Interviewer: The target is a post-transcriptional regulator from Halobacillus dabanensis: MDRNTLAYYLEDLWSKGFKLSDEDVQFIYFGKNSTNATEWKTIIALRMTLKIQKSFDPSFFISVLEYVSSPHIKQKRQAYEAIESRLSIAETTNH

The starting minibinder is: MISFIEFIKGMSEKQLKKLRKFLKKALKRFEKSKGKDGESRELYKNLKRLLKFVEEAMEELEQQ

This is the structural model for those sequences.
Amino acid sequence: MDRNTLAYYLEDLWSKGFKLSDEDVQFIYFGKNSTNATEWKTIIALRMTLKIQKSFDPSFFISVLEYVSSPHIKQKRQAYEAIESRLSIAETTNH
Amino acid sequence: MISFIEFIKGMSEKQLKKLRKFLKKALKRFEKSKGKDGESRELYKNLKRLLKFVEEAMEELEQQ
Repeated sequence: MDRNTLAYYLEDLWSKGFKLSDEDVQFIYFGKNSTNATEWKTIIALRMTLKIQKSFDPSFFISVLEYVSSPHIKQKRQAYEAIESRLSIAETTNH
Repeated sequence: MISFIEFIKGMSEKQLKKLRKFLKKALKRFEKSKGKDGESRELYKNLKRLLKFVEEAMEELEQQ
């Protein structure tokens, strides 16, 4: 339990009413394993997807995950800053 | 709503190549949805759309 933070996060989401389909969960793990993403980067990508899209969007999730998988991102703060910076750019280019 | 496109535009060529490789594998893994729920088919469609944008982004970088 305490050694598998992604599984704990998914259970926490389920208990709070965010019911991901079995296929969504399979895709999340497939994405994490196939990209060699860490637990915490995967959680951040999923959390930001749900915050911004209000639902699980596979394309948004994997795009964010790959974006923050850069080896120079080593801390949670850096990952959030990178994502927030990209979102800020999108806001300024939106009519 | 903010889409995945802005993140694709911010990726390096190395990141785009990794994402493309992943998407090709994912499309095979999820190619035949089991059950009749629309989420399985929607997942496949979403990934195909993303792959198209990734390939377009890679082509744009090669023109530089």

All structures and binding outcomes here are computed predictions, not measurements.

The first step is K18→Y, at a binder lysine in helix 2 that grazes target E66. How does it compare with the start?

Designer: It probably binds far worse. The tyrosine finds no steady partner, and binder I2 loses its backbone hydrogen bond to target Q53, suggesting a shifted pose. The start remains the working design.

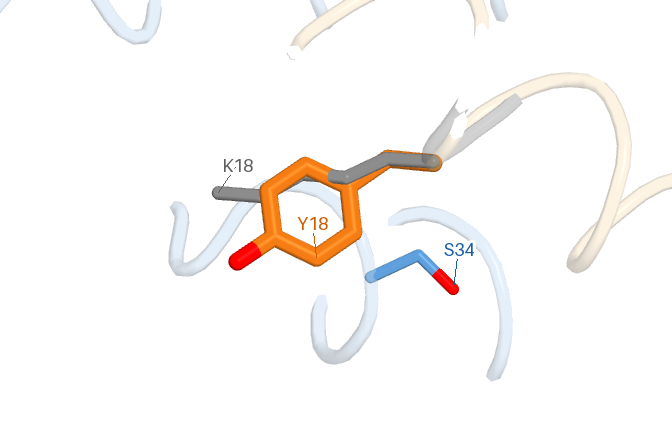
K18→Y near target S34, with the old binder laid onto the new pose, the old side chain gray, the new one orange and the target blue. These views use one predicted model apiece and draw its polar contacts as dashes; some don't hold up in repeat predictions, and the text doesn't count them.

Interviewer: What happens with M1→P + E39→Q + L47→K? Binder M1 brushes target Q53, binder E39 skims target S21 and E23, and binder L47 rests on target F27.

Designer: Predicted binding gets much weaker, with no reliable pose. A charge against an aromatic ring may be costly, but the changes can't be separated.

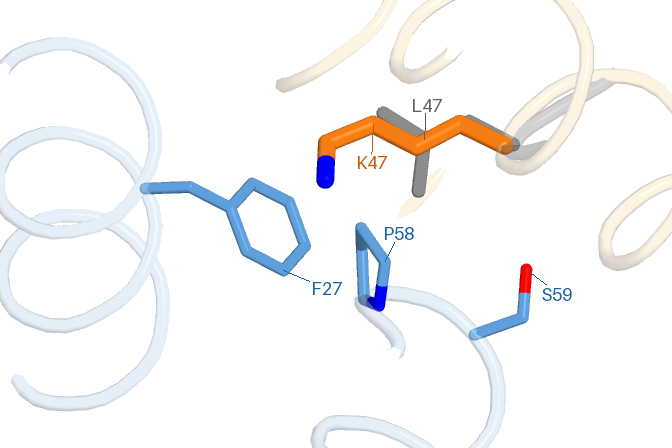
L47→K laid onto the earlier pose, near target F27, P58 and S59.

Interviewer: Is E39→A alone, trimming that lightly engaged helix 3 glutamate, an improvement or a regression?

Designer: A large predicted regression. Alanine still skims target S21, but binder S40 loses its backbone hydrogen bond to target E23. The glutamate may help position its neighbour.

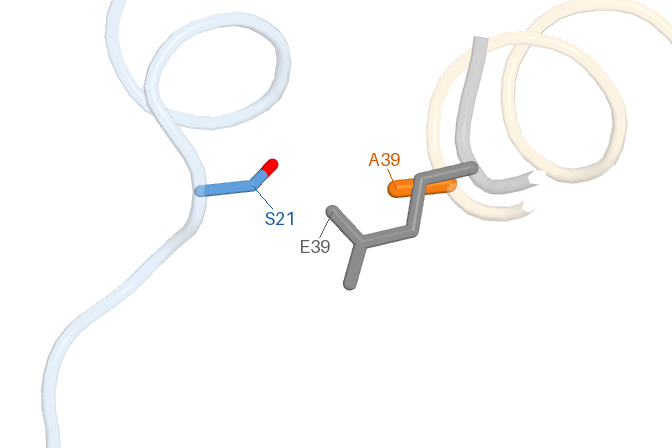
E39→A beside target S21.

Interviewer: Evaluate E6→D + E39→L + L47→V. Binder E6, in helix 1, touches target A90 and has a backbone hydrogen bond with target R86.

Designer: It probably falls far below the working design. No convincing complex forms. Valine may not reach target F27, though losing binder E39 could also explain it.

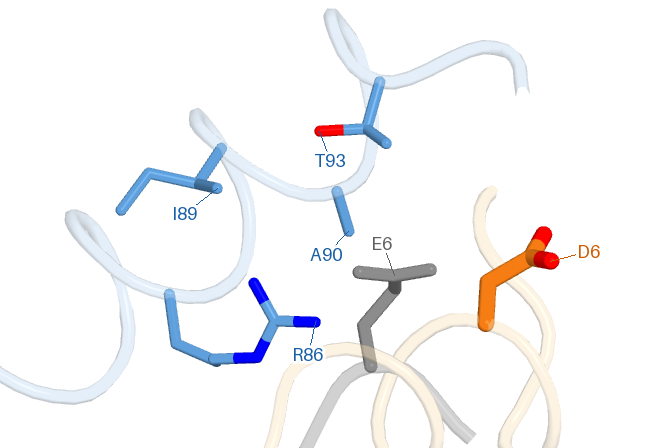
E6→D near target R86 and A90.

Interviewer: Binder F22, in helix 2, lies against target F27, F30, G31, S34 and I62. What happens with F22→V?

Designer: Predicted binding is roughly unchanged, so F22 stays. Valine keeps only target S34 and I62, and binder S40 loses its bonds to target E23. Binder K18 now engages target T35 and E66, perhaps compensating.

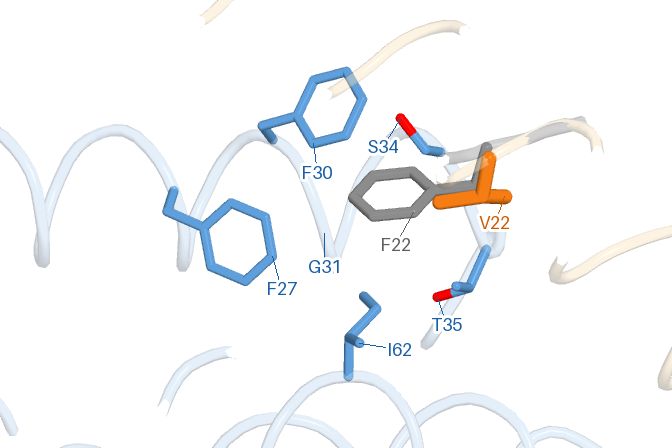
F22→V among target F27, F30, S34 and I62.

Interviewer: Binder L50, in helix 3, sits on target S59. Is L50→K a gain or a loss?

Designer: A large predicted loss. Lysine keeps that contact and forms a salt bridge with target D57, but binder E6, F7 and M11 lose some packing. The bridge may not repay the cost of taking a charge partly out of water.

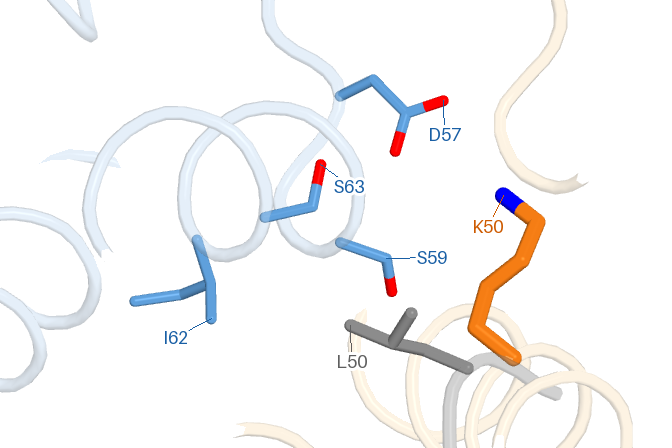
L50→K near target D57 and S59.

Interviewer: How does M1→N + I2→H + L50→T compare? Binder I2, in the opening loop, nestles against target I52 and L87, with a backbone hydrogen bond to Q53.

Designer: It probably underperforms. Histidine touches target N94 instead, threonine hydrogen-bonds to target S59, and binder F7 loses target F60 and L87. Reduced hydrophobic packing is a plausible cause, though no change is isolated.

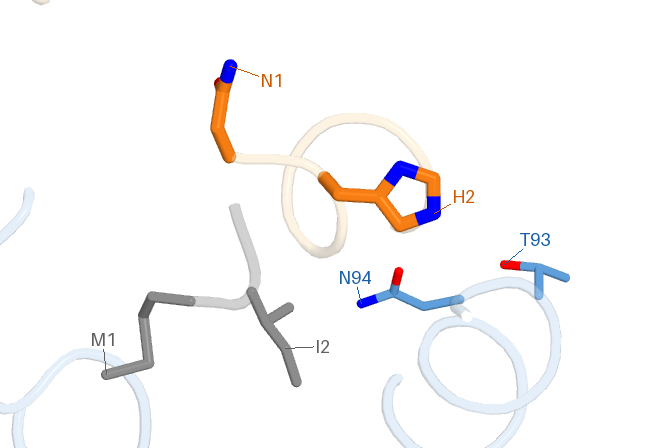
I2→H and M1→N near target T93 and N94, with the old binder laid onto the new pose.

Interviewer: Binder F4, in helix 1, contacts target S59. What does F4→Y do?

Designer: Little to predicted binding, so it isn't kept. Tyrosine touches target F60 as well as S59, but one large ring apparently serves like the other.

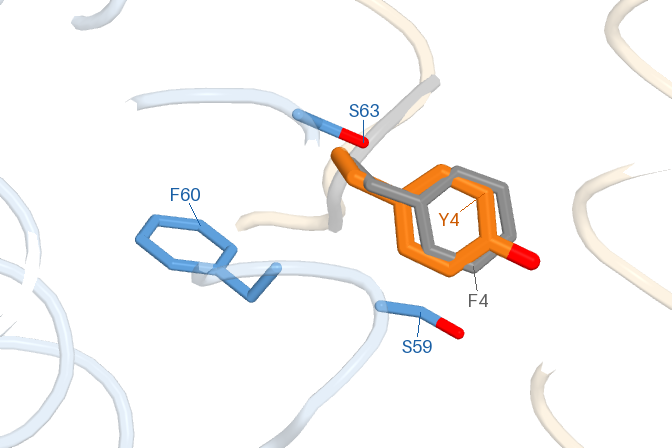
F4→Y beside target S59, F60 and S63.

Interviewer: Is F22→A + R29→I + L47→N better or worse? Binder R29 leans on target F30, part of the aromatic patch that binder F22 and L47 cover.

Designer: Far worse in the prediction, without a dependable pose. Together, the changes probably strip too much cover from target F27 and F30.

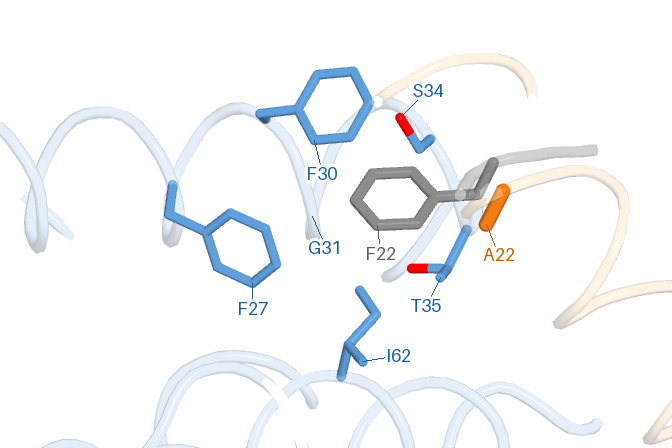
F22→A among target F27, F30, S34 and I62.

Interviewer: Assess I2→L + Q15→A + E39→Y. Binder Q15, in helix 2, touches target E66 and hydrogen-bonds to the backbone of target E66 and Y67.

Designer: It probably underperforms badly, and its placement is uncertain. Alanine cannot make those side-chain bonds, but reshaping binder I2 or replacing E39 may matter as much.

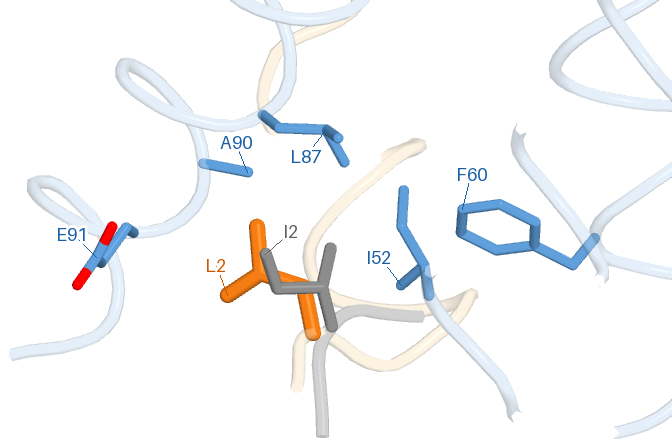
I2→L near target I52, F60 and L87.

Interviewer: What happens with M1→N alone, at the binder tip that brushes target Q53?

Designer: Predicted binding drops sharply, and no clear pose emerges. So faint a contact doesn't explain that.

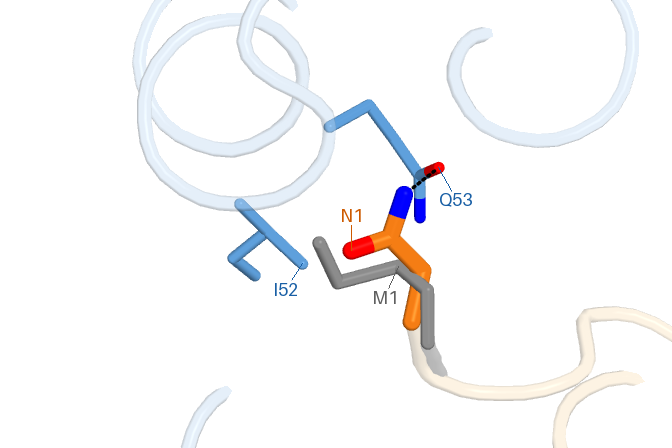
M1→N beside target I52 and Q53.

Interviewer: Binder F7, in helix 1, sits among target F60, S63, V64, Y67, I83, R86 and L87. Is F7→L an improvement or a regression?

Designer: A large predicted regression, with no trustworthy pose. Leucine is hydrophobic too, but this pocket probably needs the broad, flat ring.

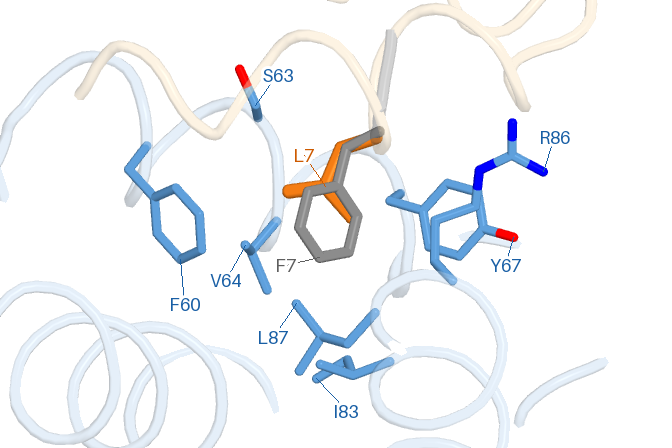
F7→L laid onto the earlier pose, among target F60, V64, Y67 and L87.

Interviewer: How does F4→A compare, removing the ring that contacts target S59?

Designer: It probably outperforms the working design, and it is carried forward. Alanine touches target S59 and F60, while binder F7 gains a backbone hydrogen bond with target R86 but loses target I83. A small side chain may let helix 1 settle better.

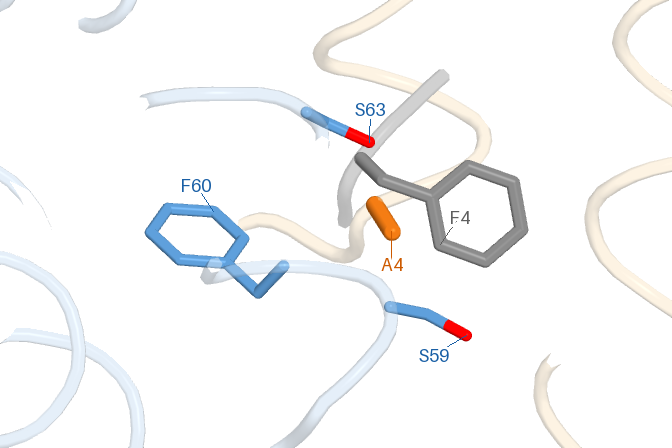
F4→A beside target S59, F60 and S63.

Interviewer: Binder G10, in helix 1, only just reaches target Y67 and R86. What happens with G10→A?

Designer: Predicted binding weakens. The methyl presses against both, and binder E6 gains a salt bridge with target R86, but binder M1, I2 and A4 lose contacts. The added bulk may tilt the helix.

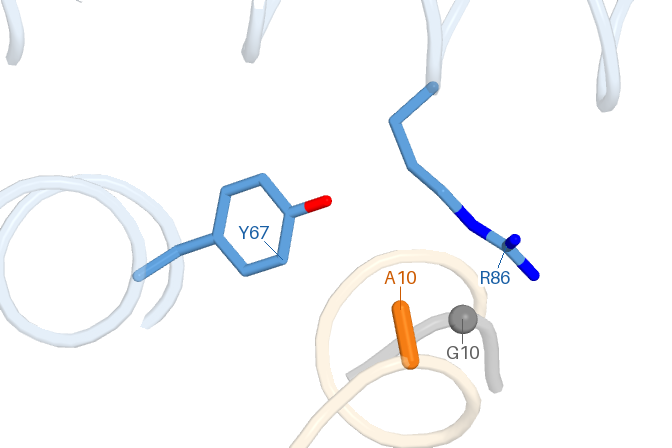
G10→A beside target Y67 and R86.

Interviewer: Is M1→N + L19→Q + F30→L a gain or a loss? Binder M1 now rests on target Q53. In helix 2, binder L19 meets target I62 and E66, and binder F30 covers target E23, Q26, F27 and F30.

Designer: A predicted loss. Asparagine keeps target Q53 and glutamine hydrogen-bonds to target S63 and E66, but the new leucine has no lasting contact. The polar bonds may not offset the lost packing, though the blame can't be divided.

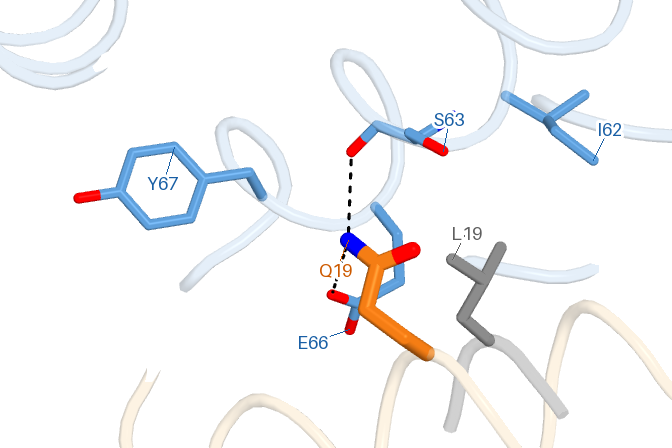
L19→Q near target I62, S63 and E66.

Interviewer: Evaluate L43→W. This helix 3 leucine lies against target E23, F27 and P58.

Designer: It probably underperforms. Tryptophan adds target D24 and F56, but binder A26 and F30 lose some of their packing. The larger ring may nudge helix 2 aside.

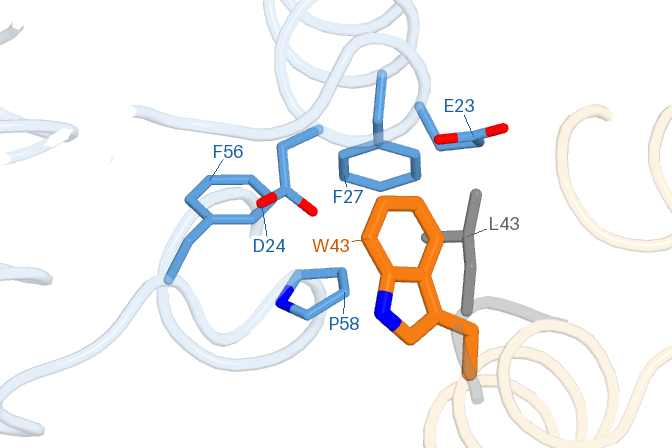
L43→W among target E23, D24, F27, F56 and P58.

Interviewer: What does A4→V do, where alanine touches target S59 and F60?

Designer: Binding is expected to weaken. Valine keeps both partners, while binder M1 loses target Q53. Its branched side chain may fit less well, and it favors a helix less than alanine does.

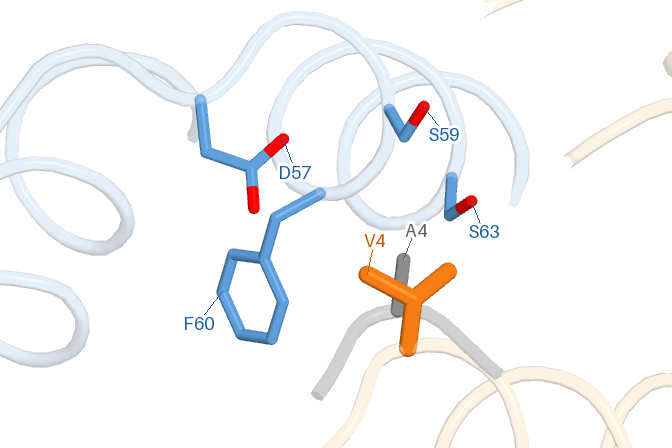
A4→V near target S59 and F60.

Interviewer: Is L50→R, at the leucine on target S59, better or worse?

Designer: Far worse, as modelled. Arginine hydrogen-bonds to that serine, but binder M11 and Q15 lose interactions with target Y67, and binder L19 leaves target I62. As with lysine, a long, charged side chain seems to disturb the fit elsewhere.

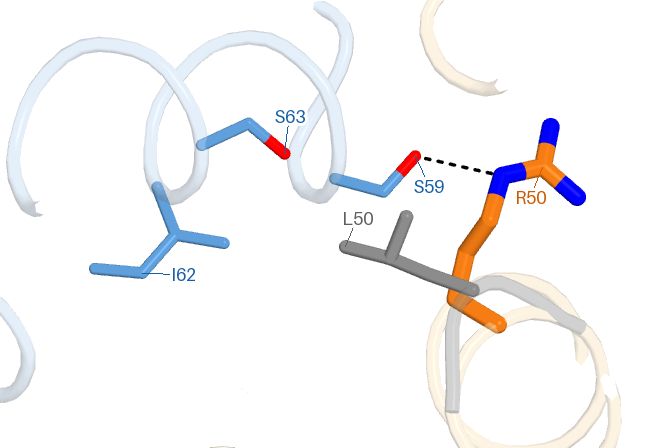
L50→R near target S59, I62 and S63.

Interviewer: How does E6→D + E13→L + E42→K compare? Binder E6 has its backbone bond with target R86, while binder E13 and E42, in helices 2 and 3, have no steady target partner.

Designer: It probably outperforms the working design, and all three are kept. Aspartate preserves the bond, the other two still make no steady contact, and binder N46 gains a hydrogen bond to target S59. The contacts explain little. A more positive binder might suit the target's acidic residues, but no single change can take credit.

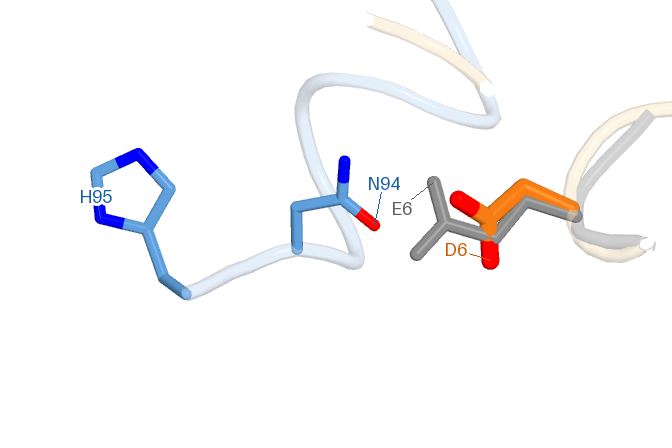
E6→D near target N94 and H95.

Interviewer: Which design is best overall?

Designer: The one carrying F4→A + E6→D + E13→L + E42→K, predicted to bind far better than the start, with a confidently modelled interface: MISAIDFIKGMSLKQLKKLRKFLKKALKRFEKSKGKDGESRKLYKNLKRLLKFVEEAMEELEQQ

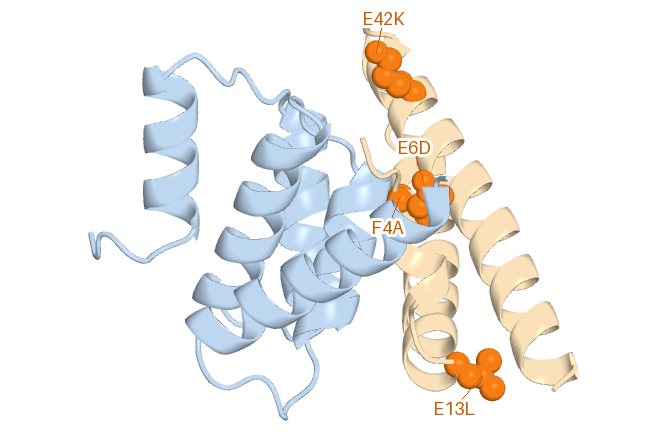
The final complex, with the target pale blue, the binder pale orange and side chains that differ from the start as orange spheres.

Interviewer: What does this target want from a binder?

Designer: The predictions favor hydrophobic cover on two patches. On one, binder F7 puts an aromatic ring among target F60, V64, Y67 and L87, with binder I2 nearby and a small alanine at position 4. On the other, binder L19, F22, F30, L43 and L47 spread across target F27, F30, P58 and I62, with valine tolerated at 22. Around them, polar binder S33 and S40 hydrogen-bond to target E23, and binder N46 to target S59.

They also favor keeping binder M1, K18 and E39, despite their modest contacts. They disfavor leucine at binder position 7, added bulk at 10 or 43, and positive charge at 50. A new local contact often comes at the price of packing elsewhere, so judge each change across the whole interface.